# Stepwise changes to a minibinder against ribonuclease VapC

The target was ribonuclease VapC from Actinomycetes.

Target sequence: MIYLDSSALVTLIAERTYAAELRHFLGLRPHRPQGTSTVGFVETVRALDRIGDFPSAMRTLTTEYTEVEVTARVRDRAARLPARVRTLDAIHIASAQVLGPALDCLVTYDKRLLEVARSVGLPAEAPGLA

Starting binder: MSEEEEKELERLKAESNLIYEDFLERLIYLEKKRGIDVKGEARELHKMLFRAILSEDIEEVEEAIDEMIEFKAEIVEEVNQ

Predicted starting complex, target first:
Amino acid sequence: MIYLDSSALVTLIAERTYAAELRHFLGLRPHRPQGTSTVGFVETVRALDRIGDFPSAMRTLTTEYTEVEVTARVRDRAARLPARVRTLDAIHIASAQVLGPALDCLVTYDKRLLEVARSVGLPAEAPGLA
Amino acid sequence: MSEEEEKELERLKAESNLIYEDFLERLIYLEKKRGIDVKGEARELHKMLFRAILSEDIEEVEEAIDEMIEFKAEIVEEVNQ
Repeated sequence: MIYLDSSALVTLIAERTYAAELRHFLGLRPHRPQGTSTVGFVETVRALDRIGDFPSAMRTLTTEYTEVEVTARVRDRAARLPARVRTLDAIHIASAQVLGPALDCLVTYDKRLLEVARSVGLPAEAPGLA
Repeated sequence: MSEEEEKELERLKAESNLIYEDFLERLIYLEKKRGIDVKGEARELHKMLFRAILSEDIEEVEEAIDEMIEFKAEIVEEVNQ
């Protein structure tokens, strides 16, 4: 599974700076599931509402992306991450971690989340970002 | 859940991912070789995988594995006709 945080999803949906590079990266991985946390859905819809008019955003997300629910396992893993990790970043990291061998990579353009993901040994990508 | 049950659950989730990977490669091969649209099949396989991966119940993971194996057999049968 390719795990995308809200920054990656907004990049794709709102066609932000690295949208073409991200589409290319995803196109090299045909039929791989793409998804995010429950909080990722909420963050993405709210961010799109601030940017513009995206009336079907939640429907598109729930149709095309897998939801990694914030289960007790996710909650407990997120709570154990170092205190300097932001709460929502901890939930994204834990959601990616519970996928285990099914995780292909975590995709984010948030530099803090990217650094945390790499520091805990997750394969993390930001296509187009140097 | 006991430490032994957690280890068994992780083993079964790894097994489910290996079955998924093998079957997904077969679907991609069929798409490339025969021009068959496999989008629907890939989507169904993906749902079965995530039921296994996100489960905390060993029997539920075993059932999801069996369903993926049965689904693979059905697709192979349809393609050979």

All structures and binding effects below are a model's predictions, presumably reasonable estimates but not measurements.

## A14→P and E56→L

This mutant was predicted to bind far worse than the starting binder and was dropped. Binder A14 in helix 1 had grazed target P101, and loop residue E56 had lain near target T71 and R73. The mutant could not be placed reliably. Proline may have disrupted the helix, or leucine may have suited the polar surroundings poorly.

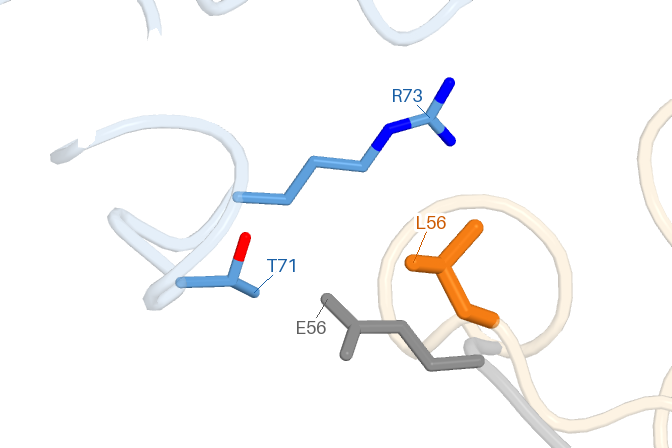
E56→L beside target T71 and R73, with the old side chain gray, the new one orange and target residues blue. These views use one predicted model apiece and draw its polar contacts as dashes; the text follows the consensus of the predictions, so the two can differ.

## H46→N

The modelled interface improved, and this mutant became the working design. In binder helix 2, histidine had rested against target P33. Asparagine kept that contact and added a hydrogen bond to the backbone of target H31. Its short amide probably helped anchor this loop, although binder N17 lost contact with target A102.

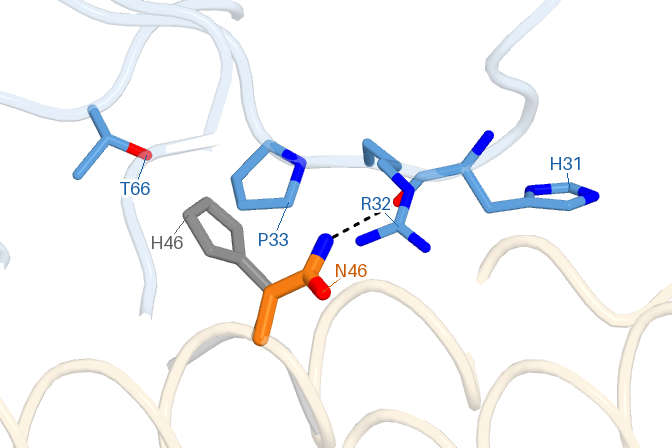
H46→N with target H31, R32, P33 and T66.

## N46→Q

Predicted binding was far worse after this swap, which was discarded. No dependable pose emerged to replace asparagine's contacts with target H31 and P33. Glutamine carries the same amide one methylene farther out, suggesting that the group's exact placement mattered.

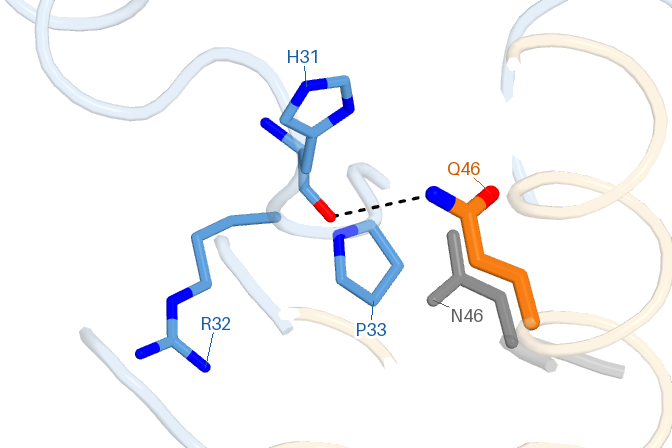
N46→Q with target H31, R32 and P33.

## F50→M

The mutant was predicted to bind better and was carried forward. Binder F50 in helix 2 had touched target M1, P33, T66 and L99, and methionine retained all but L99. Binder L54 now reached target V68, and binder N17 regained target A102. A flexible hydrophobic chain may have let the helix settle more closely than a rigid ring did.

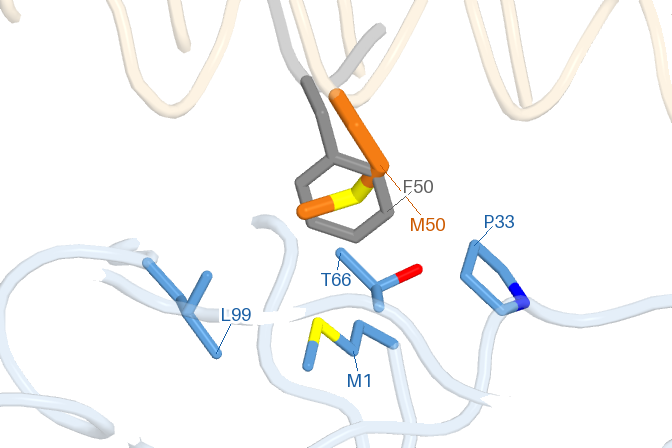
F50→M among target M1, P33, T66 and L99.

## I28→V, E31→K and K39→E

With these swaps the modelled interface deteriorated sharply, and none was kept. In binder helix 1, valine lost isoleucine's contact with target P30, and lysine lost glutamate's hydrogen bond to target H31. Position 39 in helix 2 stayed marginal, while binder V38 parted from target H31. The hold on this loop apparently loosened, though no single swap could be blamed.

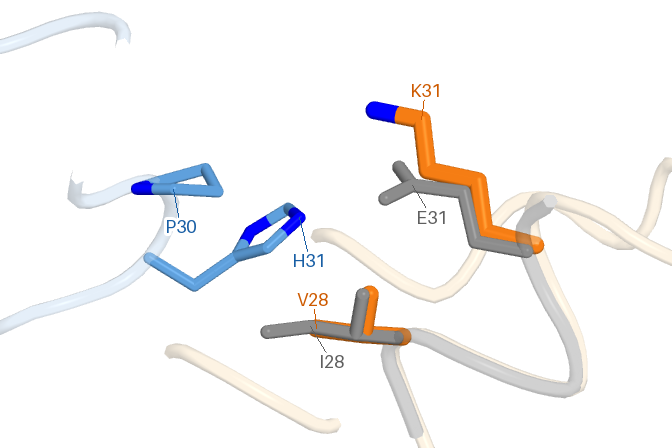
I28→V and E31→K near target P30 and H31.

## N17→H and N46→H

This pair was predicted to bind worse and was set aside. Binder H17 in helix 1 still touched target P101 and A102 but lacked asparagine's hydrogen bond to the P101 backbone. Binder H46 exchanged the bond to the target H31 backbone for one to T66, also touching M1 and P33. The pose shifted, separating binder L24 from target R32. Losing the backbone bonds may have outweighed the new contacts.

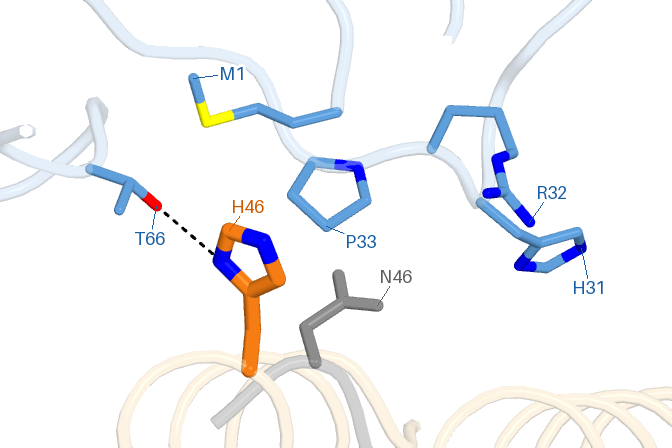
N46→H with target M1, H31, R32, P33 and T66.

## Y20→V and M50→L

The modelled interface deteriorated greatly, so the working design stood. Binder Y20 in helix 1 had skimmed target H31, R32 and P33, whereas valine only brushed R32. Branched L50 kept target P33 and T66 but missed M1. Binder E21 also lost its salt bridge to target R32. New contacts elsewhere, including a salt bridge from binder E6 to target R73, evidently did not compensate.

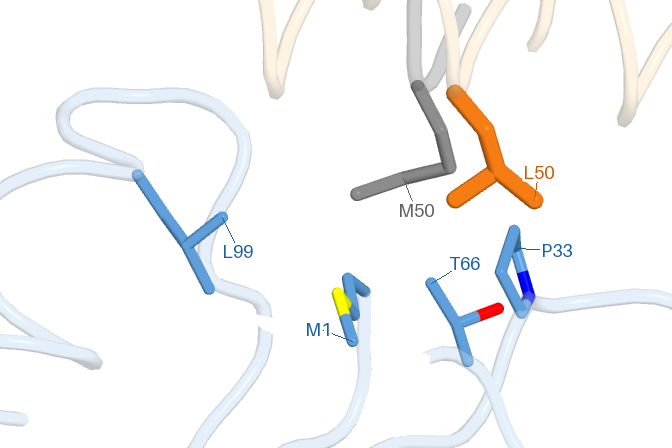
M50→L among target M1, P33, T66 and L99.

## L24→H

On its own, this swap was predicted to bind worse and was not retained. Leucine in binder helix 1 had lain against target R32, while histidine met P30 and H31 in a shifted pose. Binder N17 lost its close fit to target P101 and A102, which binder K13 took over along with a hydrogen bond to the target V98 backbone. The cost may have come from this repositioning more than from histidine itself.

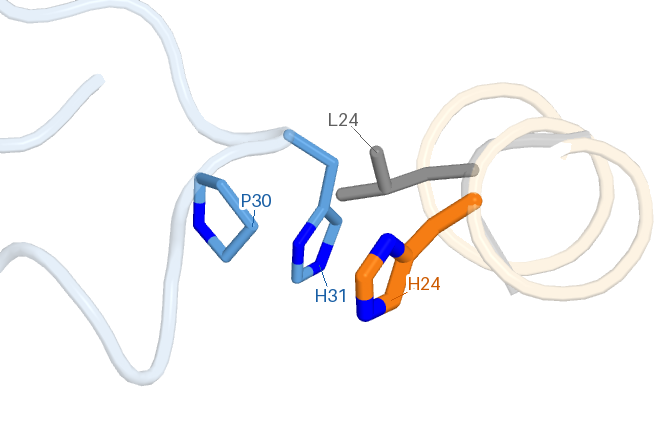
L24→H near target P30 and H31, with the old binder laid onto the new pose.

## I65→L

Predicted binding was essentially unchanged, and isoleucine stayed. Neither isomer at this position in binder helix 3 made lasting contact with the target.

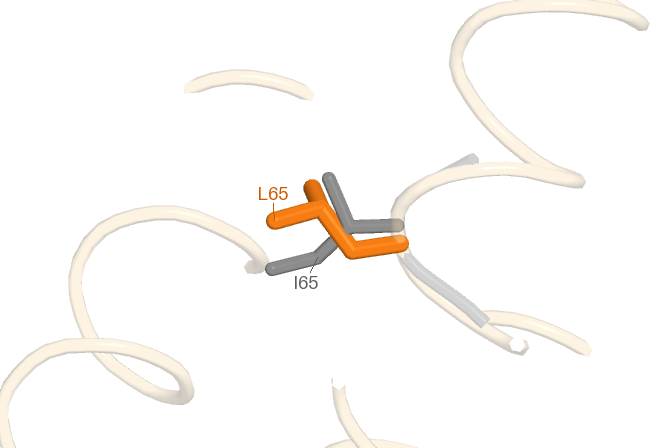
I65→L, with no target residue close enough to be drawn.

## I28→L and E31→W

This mutant was predicted to bind much worse and was abandoned. Binder I28 had touched target P30, and binder E31 had hydrogen-bonded to target H31, but the mutant's placement was uncertain. Tryptophan, like the earlier lysine, removed a hydrogen-bond acceptor, which may explain the result, though neither was tested alone.

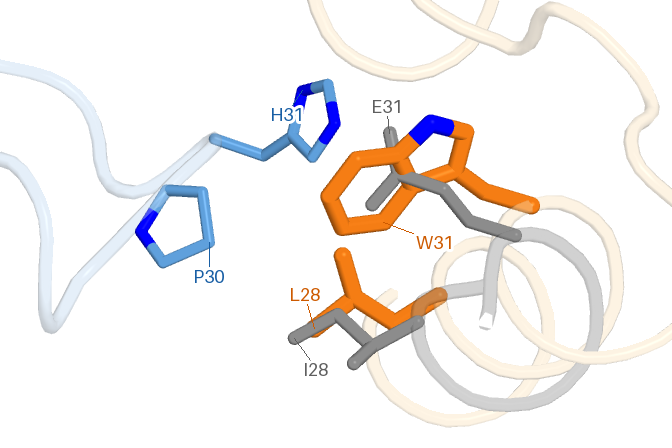
I28→L and E31→W near target P30 and H31.

## L54→N

A large deterioration of the modelled interface followed, and leucine was retained. This helix 2 residue had rested on target V68, whereas asparagine lay against E69. Binder V38 and A42 both lost target H31, and binder N46 moved its hydrogen bond from that residue's backbone to target T66. Removing a hydrophobic anchor on the target's strand probably unseated the helix.

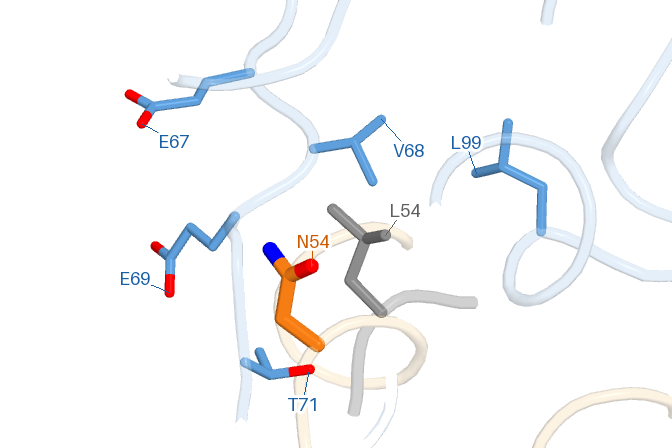
L54→N with target E67, V68, E69, T71 and L99.

## A42→G and N46→D

Binding was predicted to be far worse, and both helix 2 swaps were rejected. The model found no trustworthy arrangement for the complex. Glycine removed the methyl group that had touched target H31 and tends to destabilize helices. Aspartate resembles asparagine in shape but is charged and cannot ordinarily donate a hydrogen bond to a backbone carbonyl. Either change could have been responsible.

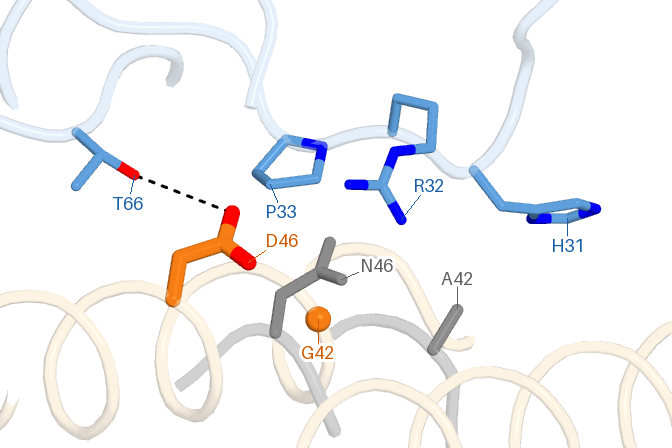
N46→D and A42→G with target H31, R32, P33 and T66.

## I28→L and L49→Y

The modelled interface improved, making this the new working design. In helix 2, binder L49 had scarcely reached target P33, while tyrosine lay against both P33 and A102. Binder L28 only grazed target P30 and H31, and binder N17 lost target A102. The broad aromatic ring was the likelier source of the gain, although it was not isolated.

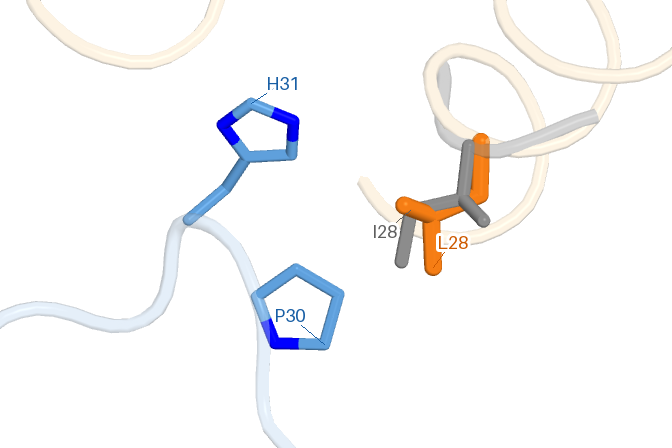
I28→L near target P30 and H31.

## N17→H, L24→H and A64→M

Together these swaps were predicted to bind better, and all were carried forward. Binder H17 kept asparagine's contact with target P101. Binder H24 held target R32, as leucine had, and added H31. Position 64 in helix 3 stayed clear of the target, and binder E56 lost contact with target R73. Both histidines had appeared in poorer mutants, so their effect probably depended on context, perhaps the newly introduced binder Y49.

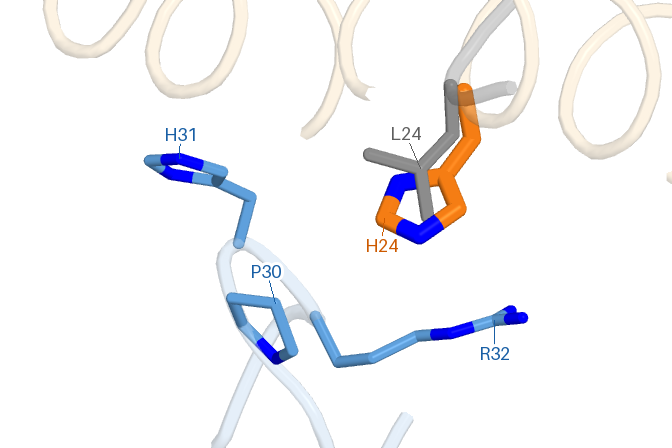
L24→H with target P30, H31 and R32.

## Y20→F

The modelled interface was about as good as before, and tyrosine remained. Phenylalanine sat more closely against target R32 and P33, which tyrosine had only skirted, but this brought no clear benefit. The hydroxyl appeared dispensable.

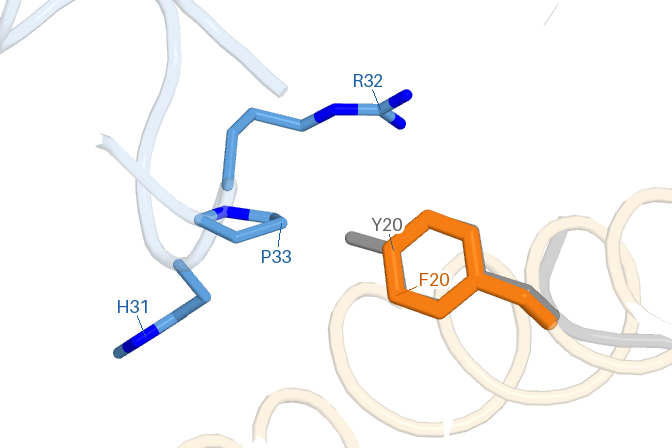
Y20→F with target H31, R32 and P33.

## M48→F and E77→A

This mutant was predicted to bind about equally well and was not adopted. Binder positions 48 in helix 2 and 77 in helix 3 lacked persistent target contacts before and after.

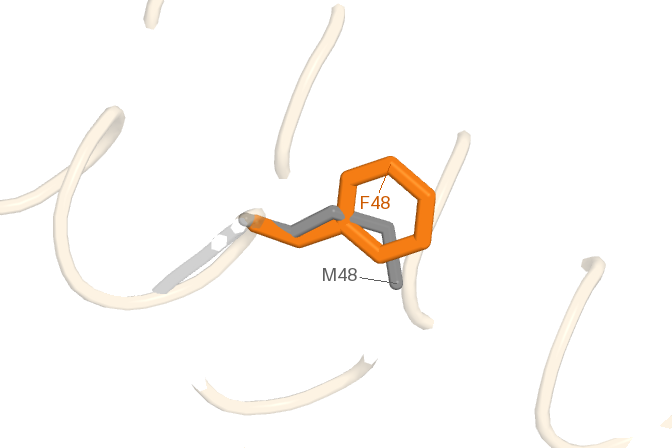
M48→F, with no target residue near enough to be drawn.

## E77→A

Alone, this swap also left predicted binding much the same and was not kept. It removed a negative charge from a binder site that did not engage the target.

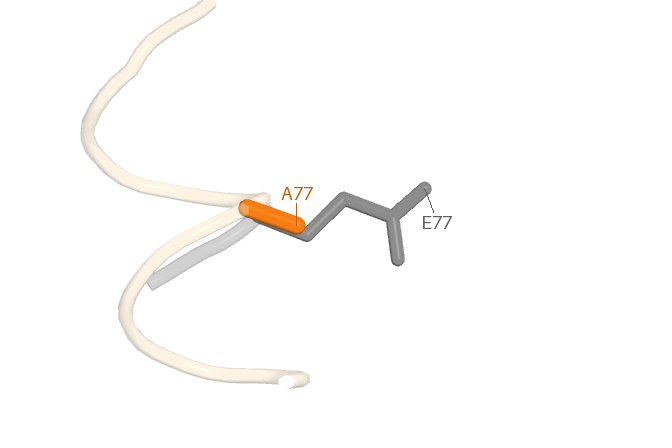
E77→A, with no target residue close enough to show.

## K32→S and V76→Q

The modelled interface neither improved nor deteriorated appreciably, and the working design stood. Binder positions 32 in helix 1 and 76 in helix 3 formed no stable target contacts with either set of side chains.

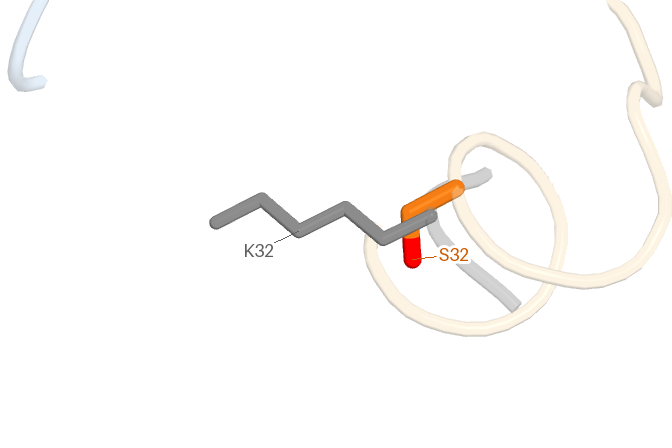
K32→S, with no target residue near enough to show.

## The final design

The best design carried N17→H, L24→H, I28→L, H46→N, L49→Y, F50→M and A64→M. It was predicted to bind far better than the starting binder, with a confidently modelled interface.

Final binder: MSEEEEKELERLKAESHLIYEDFHERLLYLEKKRGIDVKGEARELNKMYMRAILSEDIEEVEEMIDEMIEFKAEIVEEVNQ

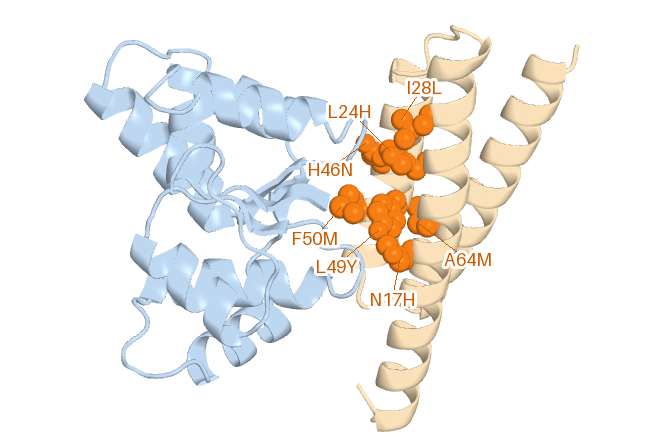
The final complex, with the target pale blue, the binder pale orange and side chains that differ from the start as orange spheres.

## What the predictions favor against VapC

The predictions favored a close hold on the target's H31–P33 loop. Binder N46 supplied a short, neutral amide that bonded to its backbone. Binder E31 hydrogen-bonded to target H31, with binder H24, V38 and A42 fitted around that residue, while binder E21 formed a salt bridge with target R32.

They also favored hydrophobic side chains along binder helix 2: flexible M50 against target M1, P33 and T66, I53 against target L99 and A102, and L54 against target V68. Aromatic Y49 spanned target P33 and A102, and binder H17 met target P101. Support for Y49 and the histidines at 17 and 24 came only from combinations.

The clearest swaps to avoid were glutamine at binder position 46 and asparagine at 54. Combined mutants also argued, less directly, against proline at 14, valine at 20, glycine at 42, aspartate at 46, leucine at 50 and replacing E31. Mutants changed only away from the interface offered no predicted gain.